Researcher: The target is RimI, the ribosomal protein S18 acetylase from Bacillota: MSNIRNASNDDRTKIINLIIDMIGDKNPEKVAKQVVNDLFENNKFKTLVILEQNIVAGFSVLKRDSFEGANRVAEIVWLAIDKKFRRIGLGNKLVDYIEEYAKREDIRKLYVKTSPNNKSAVCFWIMMDYQFEARMLDFSLNNLDDYYFGKKL

The starting design is a 65-residue minibinder: FNVDDLSPAEKRVYYRDVFDAAVETVRQLLPEDYDELAAILLGQKQQLADAESPEEFDRLVKEHQ

Here is the predicted structure of the unmutated complex.
């Protein structure tokens, strides 16, 4: 049985480890710790964990006020499911929860960024009914393009 | 609309149509990625088509999410 709740300080180590698995940085531990500190210290982030059988199996982060000039638009900035718990619908459950939370918070639109190289993520967002809206050339830190997907709530 | 309210036969049609629409979206909007993205989506579609029970079908849907 899966359950979704706000992340707490006890979740930091698990979230750090999930981020380490996602990033290709040479020294990923330092980067992941800095990311997690910002997530917990900055109130523009809403950080959620999903539990499977009382084990933290993944997390996601909603960032408010992500785009200047576009009020009530927010970004899903992280979505990660532990390898051991993939392919049982947890990513879908997290996104559904975030969409319902965003509606209650009067957010009118969500968007996500993903690498064109992460083909499974691209397929995931298309299947979640997010619309392809832009290819941002040479946009990421490694001079890689970003795809933008959006969904009006 | 709640897909969980559909009969097993209705679910098969619903997801077939969802995958067909996703492949068409890729063809129109992401043509440079079509071969790779369509292969993923069509493979998932085929796994659902090959499911031998409603329970296997539902499990495979979750597997692709």

Where do they meet?

Modeller: The binder's second helix lays Leu37, Ile40 and Leu41 across the target's Lys119, Val122, Cys123 and Met127, while its Glu32 and Asp33 form salt bridges with target Arg135 and Lys119. The first helix and following loop reach target Met127, Phe132 and Tyr147, and the binder's C-terminal end meets target Arg87, Ile88, Gly89 and Asn92. All structures and binding outcomes here are computed, not measured.

Researcher: With the start as our reference, does the substitution L37D weaken or strengthen the binder's grip?

Modeller: It is predicted to weaken it. Binder Leu37 rests against target Lys119, Val122 and Cys123, whereas the aspartate variant cannot be placed reliably. Burying a charge on this largely nonpolar patch is probably costly.

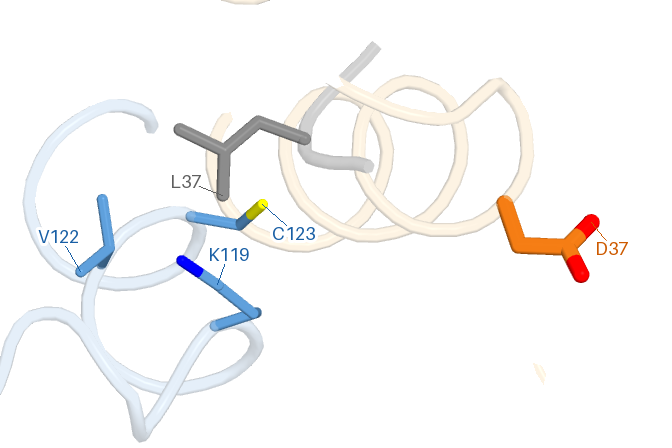
L37D, laid onto the earlier design's pose, with the old side chain gray, the new one orange and target Lys119, Val122 and Cys123 blue. Throughout, dashed lines are the polar contacts of just the one model drawn; the text counts only contacts that most of the models share.

Researcher: Would L37S count as affinity-maturing?

Modeller: No, it erodes predicted affinity, again leaving the pose uncertain. Serine is uncharged, so losing leucine's nonpolar bulk seems harmful in itself.

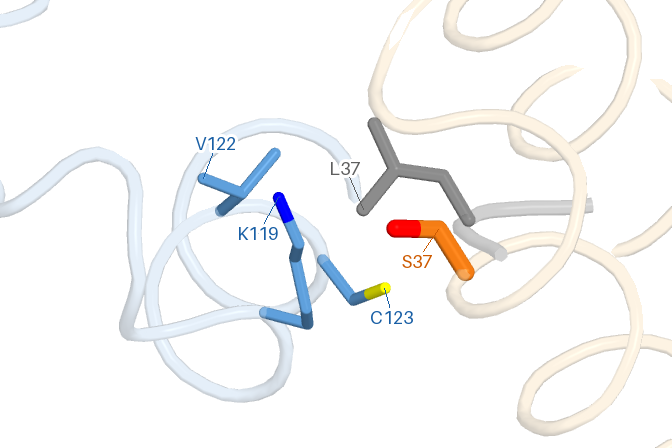
L37S beside target Lys119, Val122 and Cys123.

Researcher: Suppose L41V were present. Would this be a poorer binder?

Modeller: Yes, a poorer one in the predictions. Binder Leu41 touches target Cys123 and Met127. The variant has no dependable pose, but valine may be too short to span them.

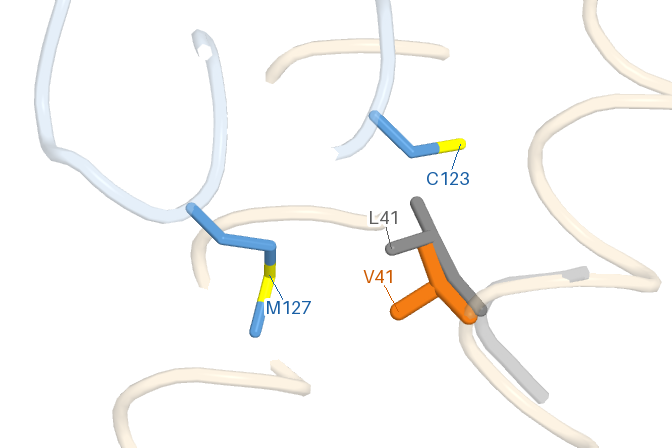
L41V beside target Cys123 and Met127.

Researcher: Do F19Y and L41F together loosen or tighten the grip?

Modeller: They tighten the modelled grip, and this becomes the reference. Binder Tyr19 keeps the contact with target Met127, while Phe41 adds target Ile126 to Cys123 and Met127, although binder Leu37 and Ile40 lose some packing. The ring at 41 plausibly fills the patch better, but this round cannot separate the substitutions.

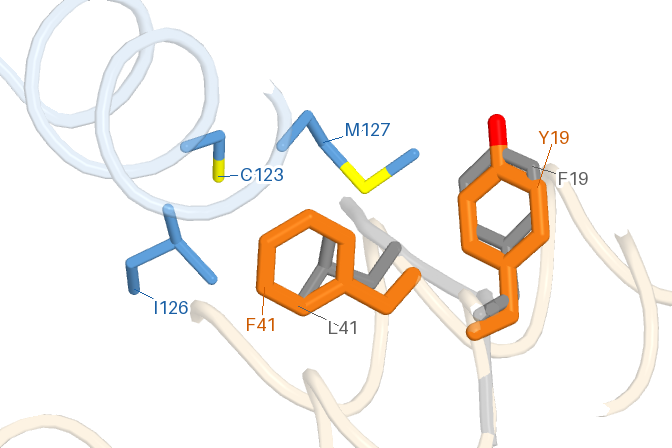
L41F and F19Y with target Cys123, Ile126 and Met127.

Researcher: Would K62V with Q65N mature affinity?

Modeller: No, computed affinity stays flat, so neither is kept. Binder Val62 rests on target Ile88, which Lys62 only grazes in the reference, and Asn65 meets target Asn92 as Gln65 does. This end appears tolerant.

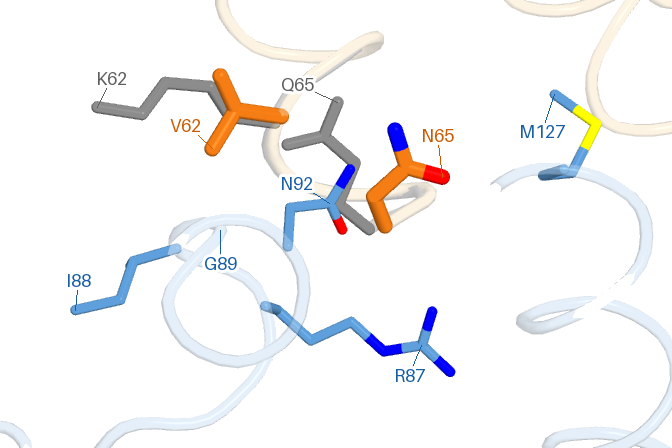
Q65N and K62V with target Arg87, Ile88, Gly89 and Asn92.

Researcher: With D33G, would the design bind more poorly?

Modeller: Yes, it is expected to. Binder Asp33 makes a salt bridge with target Lys119, and both hydrogen-bonds to and leans on target Tyr147. With glycine, no trustworthy pose emerges. It removes the side chain behind those contacts and may also loosen the helix.

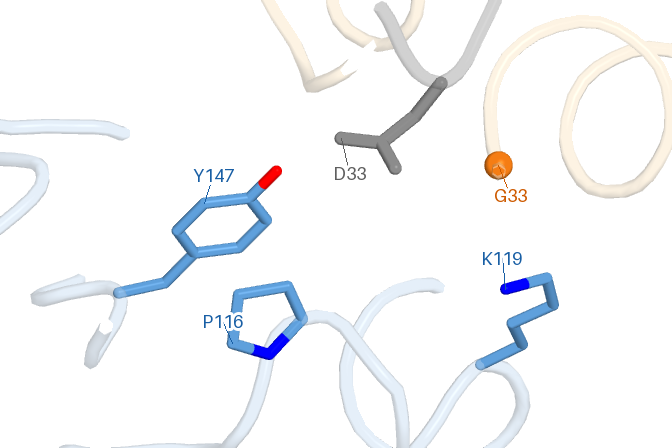
D33G near target Pro116, Lys119 and Tyr147.

Researcher: Does L29A weaken or strengthen the hold?

Modeller: It strengthens the predicted hold and joins the reference. Both leucine and alanine touch target Phe132, so the contacts do not explain the gain.

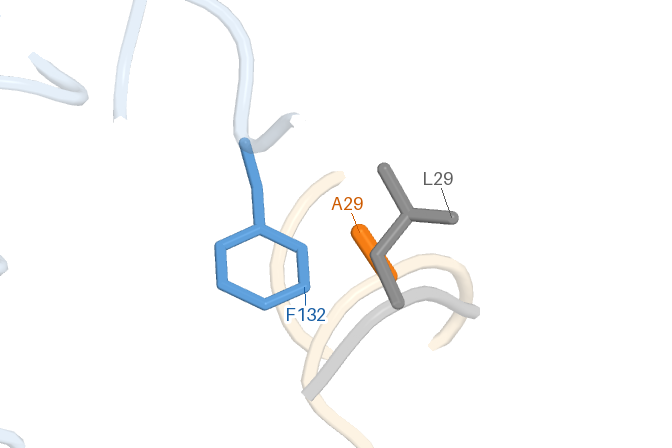
L29A beside target Phe132.

Researcher: Is L30M an affinity-maturing change?

Modeller: No, modelled affinity is level, and Leu30 stays. Methionine keeps leucine's contacts with target Phe132 and Tyr147 and adds Phe149, while binder Leu37 regains target Val122. Leucine apparently covers this aromatic patch well enough.

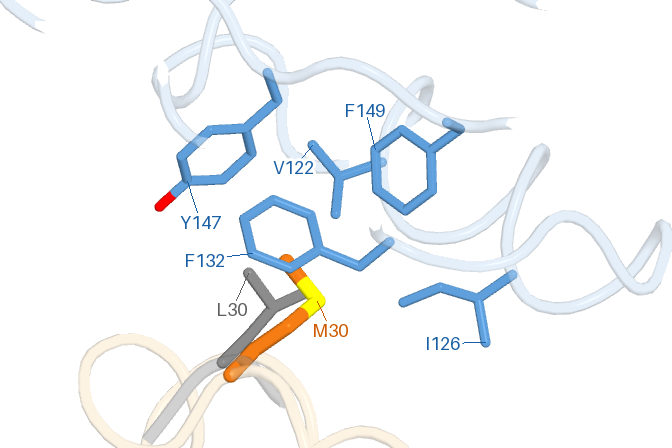
L30M among target Val122, Ile126, Phe132, Tyr147 and Phe149.

Researcher: Suppose the binder carried V18K. Would it be poorer?

Modeller: No, it is predicted to be better, and it becomes the reference. Binder Val18 simply lies against target Met127. Lysine preserves that contact, hydrogen-bonds to the Met127 backbone and forms a salt bridge with target Asp129. Its nonpolar stem and charged tip seem suited to the edge of a hydrophobic patch.

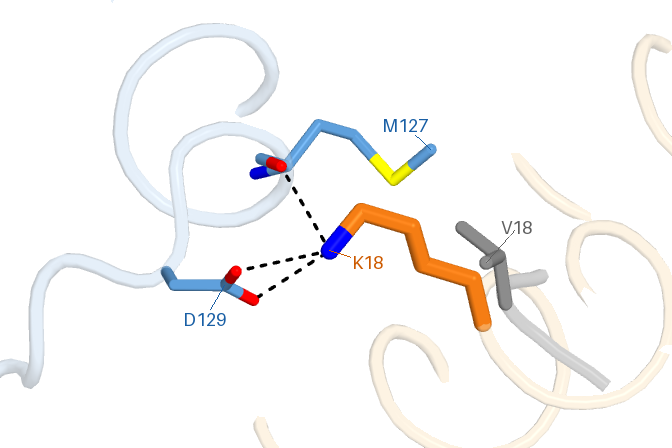
V18K beside target Met127 and Asp129.

Researcher: What do E32L and E63I together do to the grip?

Modeller: They weaken the computed grip and are dropped. Binder Glu32 loses its salt bridge to target Arg135, and position 63 loses its backbone hydrogen bond to target Arg87. The nonpolar replacements hardly reach those arginines, and either loss could contribute.

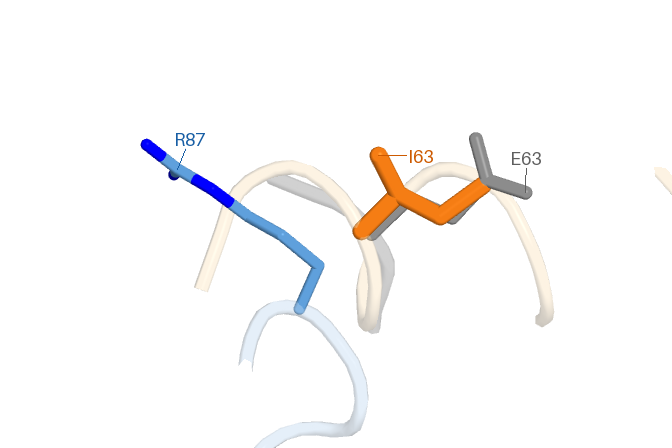
E63I beside target Arg87.

Researcher: Would A22K with E36K be considered affinity-maturing?

Modeller: No, the pair erodes predicted affinity severely. Binder Ala22 only skims target Ile126 and Met127, whereas Lys22 presses against both, hydrogen-bonds to the Ile126 backbone and pairs with target Asp129. Binder Lys36 touches target Lys119, as Glu36 does. These contacts do not explain the drop. Repulsion from Lys119, or crowding at position 22, might.

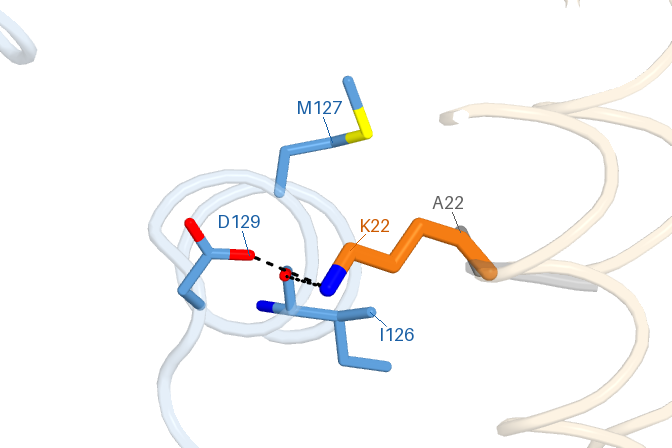
A22K near target Ile126, Met127 and Asp129.

Researcher: If L37M were present, would binding be poorer?

Modeller: Yes, poorer as modelled. Methionine retains target Val122 and Cys123 but gives up leucine's contact with Lys119. Being nonpolar seems insufficient here, and leucine's branched shape probably matters too.

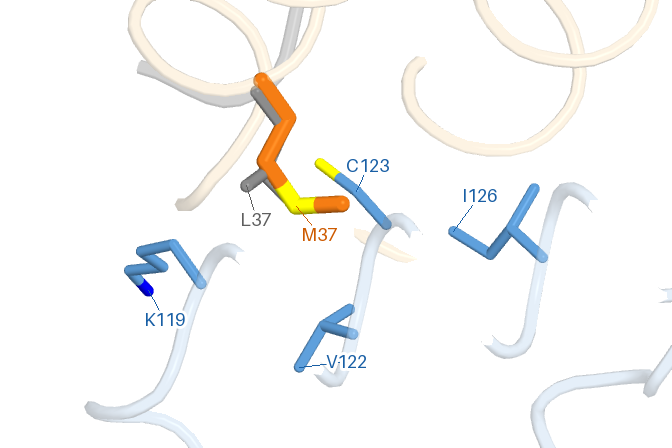
L37M among target Lys119, Val122, Cys123 and Ile126.

Researcher: Do V26L and F41V strengthen or weaken the grip?

Modeller: They weaken it greatly in the predictions. Binder Val41 keeps target Cys123 but loses the ring's contacts with Ile126 and Met127, and binder Asp33 no longer leans on target Tyr147. Binder Leu26 settles against target Ile126, which Val26 scarcely reaches, and binder Thr25 and Ile40 also gain packing. The L41V round casts suspicion on Val41, though Leu26 may contribute.

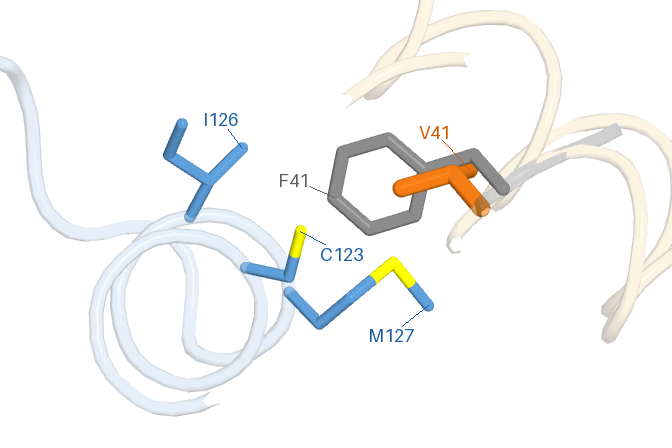
F41V beside target Cys123, Ile126 and Met127.

Researcher: Would D33E mature affinity?

Modeller: No, expected affinity stays flat, and Asp33 remains. Glutamate preserves the salt bridge to target Lys119 and both interactions with Tyr147, while binder Thr25 picks up target Ile126. The carboxylate seems to matter more than side-chain length.

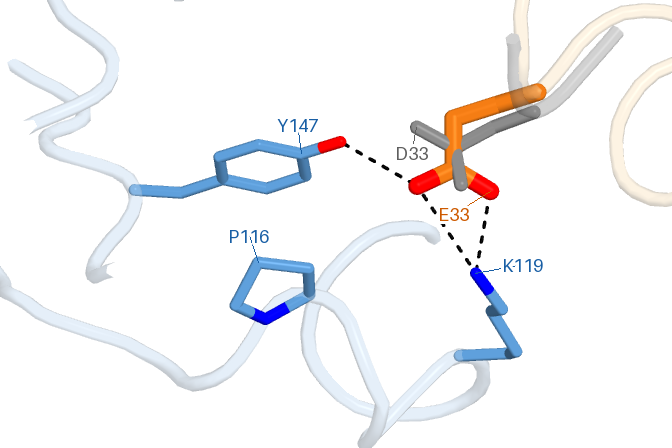
D33E near target Pro116, Lys119 and Tyr147.

Researcher: Suppose Y19R were present. Would the binder be poorer?

Modeller: Yes, by prediction. Both side chains lie against target Met127, so the contacts leave this unexplained. An aromatic ring may suit methionine better than a charged group does.

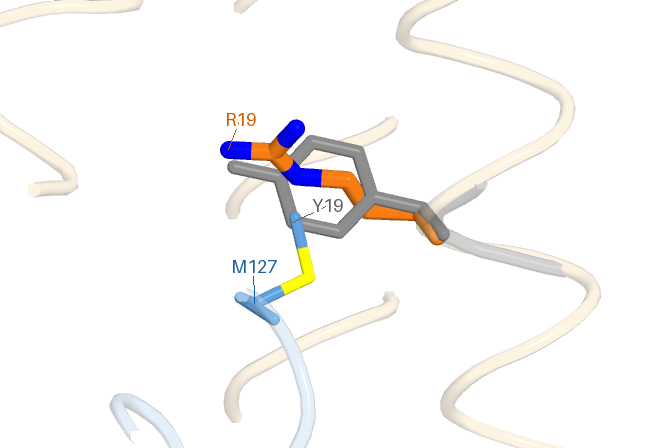
Y19R beside target Met127.

Researcher: Does L30I loosen or tighten the hold?

Modeller: Neither, the computed hold is essentially unchanged, so the reference stands. Isoleucine keeps target Phe132 and Tyr147 and adds Phe149, while binder Asp33 loses its packing against Tyr147. As with methionine, reaching Phe149 brings no evident net benefit.

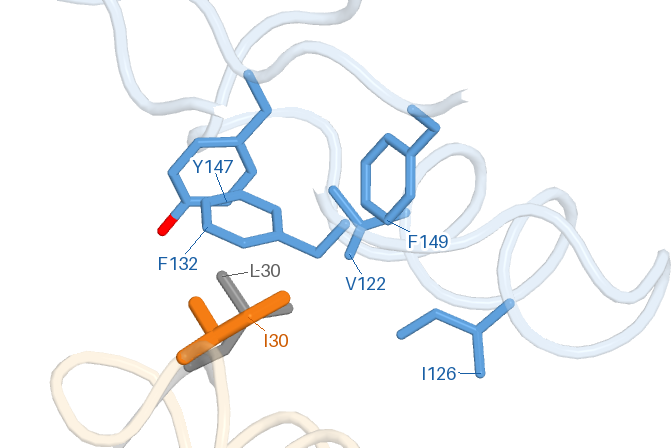
L30I among target Val122, Ile126, Phe132, Tyr147 and Phe149.

Researcher: Would E63Q count as affinity-maturing?

Modeller: No, predicted affinity holds steady, and Glu63 stays. Glutamine loses the backbone hydrogen bond and only brushes target Arg87. That bond looks dispensable, which hints that E32L drives the loss seen when it is paired with E63I.

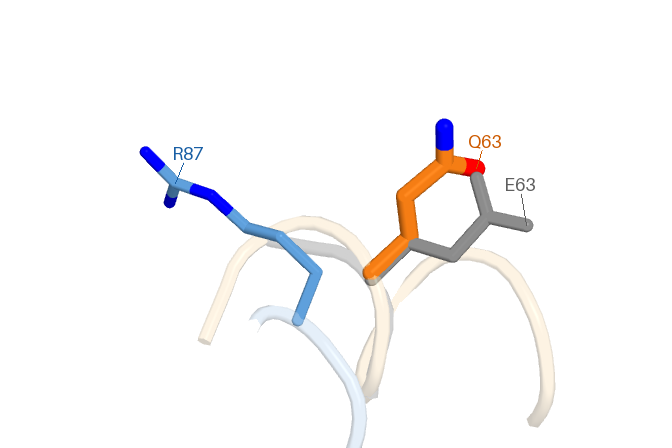
E63Q beside target Arg87.

Researcher: With A22D and V26S, would this become a poorer binder?

Modeller: Yes, a far poorer one in the predictions. Binder Ala22 sits at the fringe of target Ile126 and Met127, and Val26 just reaches Ile126. The variant has no reliable placement. Polar groups may be unwelcome beside that nonpolar surface or may destabilize the binder's helix, and neither substitution can be blamed alone.

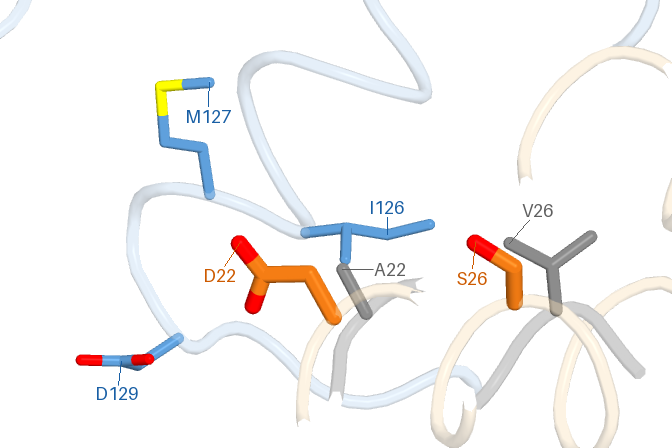
A22D and V26S near target Ile126, Met127 and Asp129.

Researcher: Which design is best overall?

Modeller: The one carrying V18K, F19Y, L29A and L41F, which has a confidently modelled interface and is predicted to bind far better than the start: FNVDDLSPAEKRVYYRDKYDAAVETVRQALPEDYDELAAIFLGQKQQLADAESPEEFDRLVKEHQ

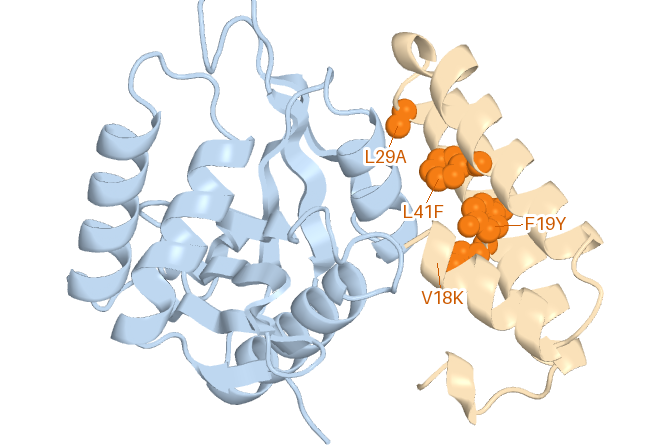
The final complex, with the target pale blue, the binder pale orange and the side chains changed by V18K, F19Y, L29A and L41F as orange spheres.

Researcher: What does this target want from a binder?

Modeller: The predictions favor a nonpolar center over target Val122, Cys123, Ile126 and Met127, with leucine at binder position 37 and phenylalanine at 41 alongside tyrosine at 19. Against target Phe132, they prefer alanine to leucine at binder position 29, and accept leucine, methionine or isoleucine at 30.

Around that center, they favor complementary charges: binder Lys18 for target Asp129, aspartate or glutamate at 33 for target Lys119 and Tyr147, and probably binder Glu32 for target Arg135. Binder positions 62, 63 and 65 look more forgiving.

They disfavor aspartate, serine or methionine at 37, valine at 41, glycine at 33 and arginine at 19. Charges at 22, lysine at 36 and replacements for binder Val26 are also suspect, though they appear only in paired substitutions. Extra contacts alone are a poor guide, since several variants gain them without any rise in predicted affinity.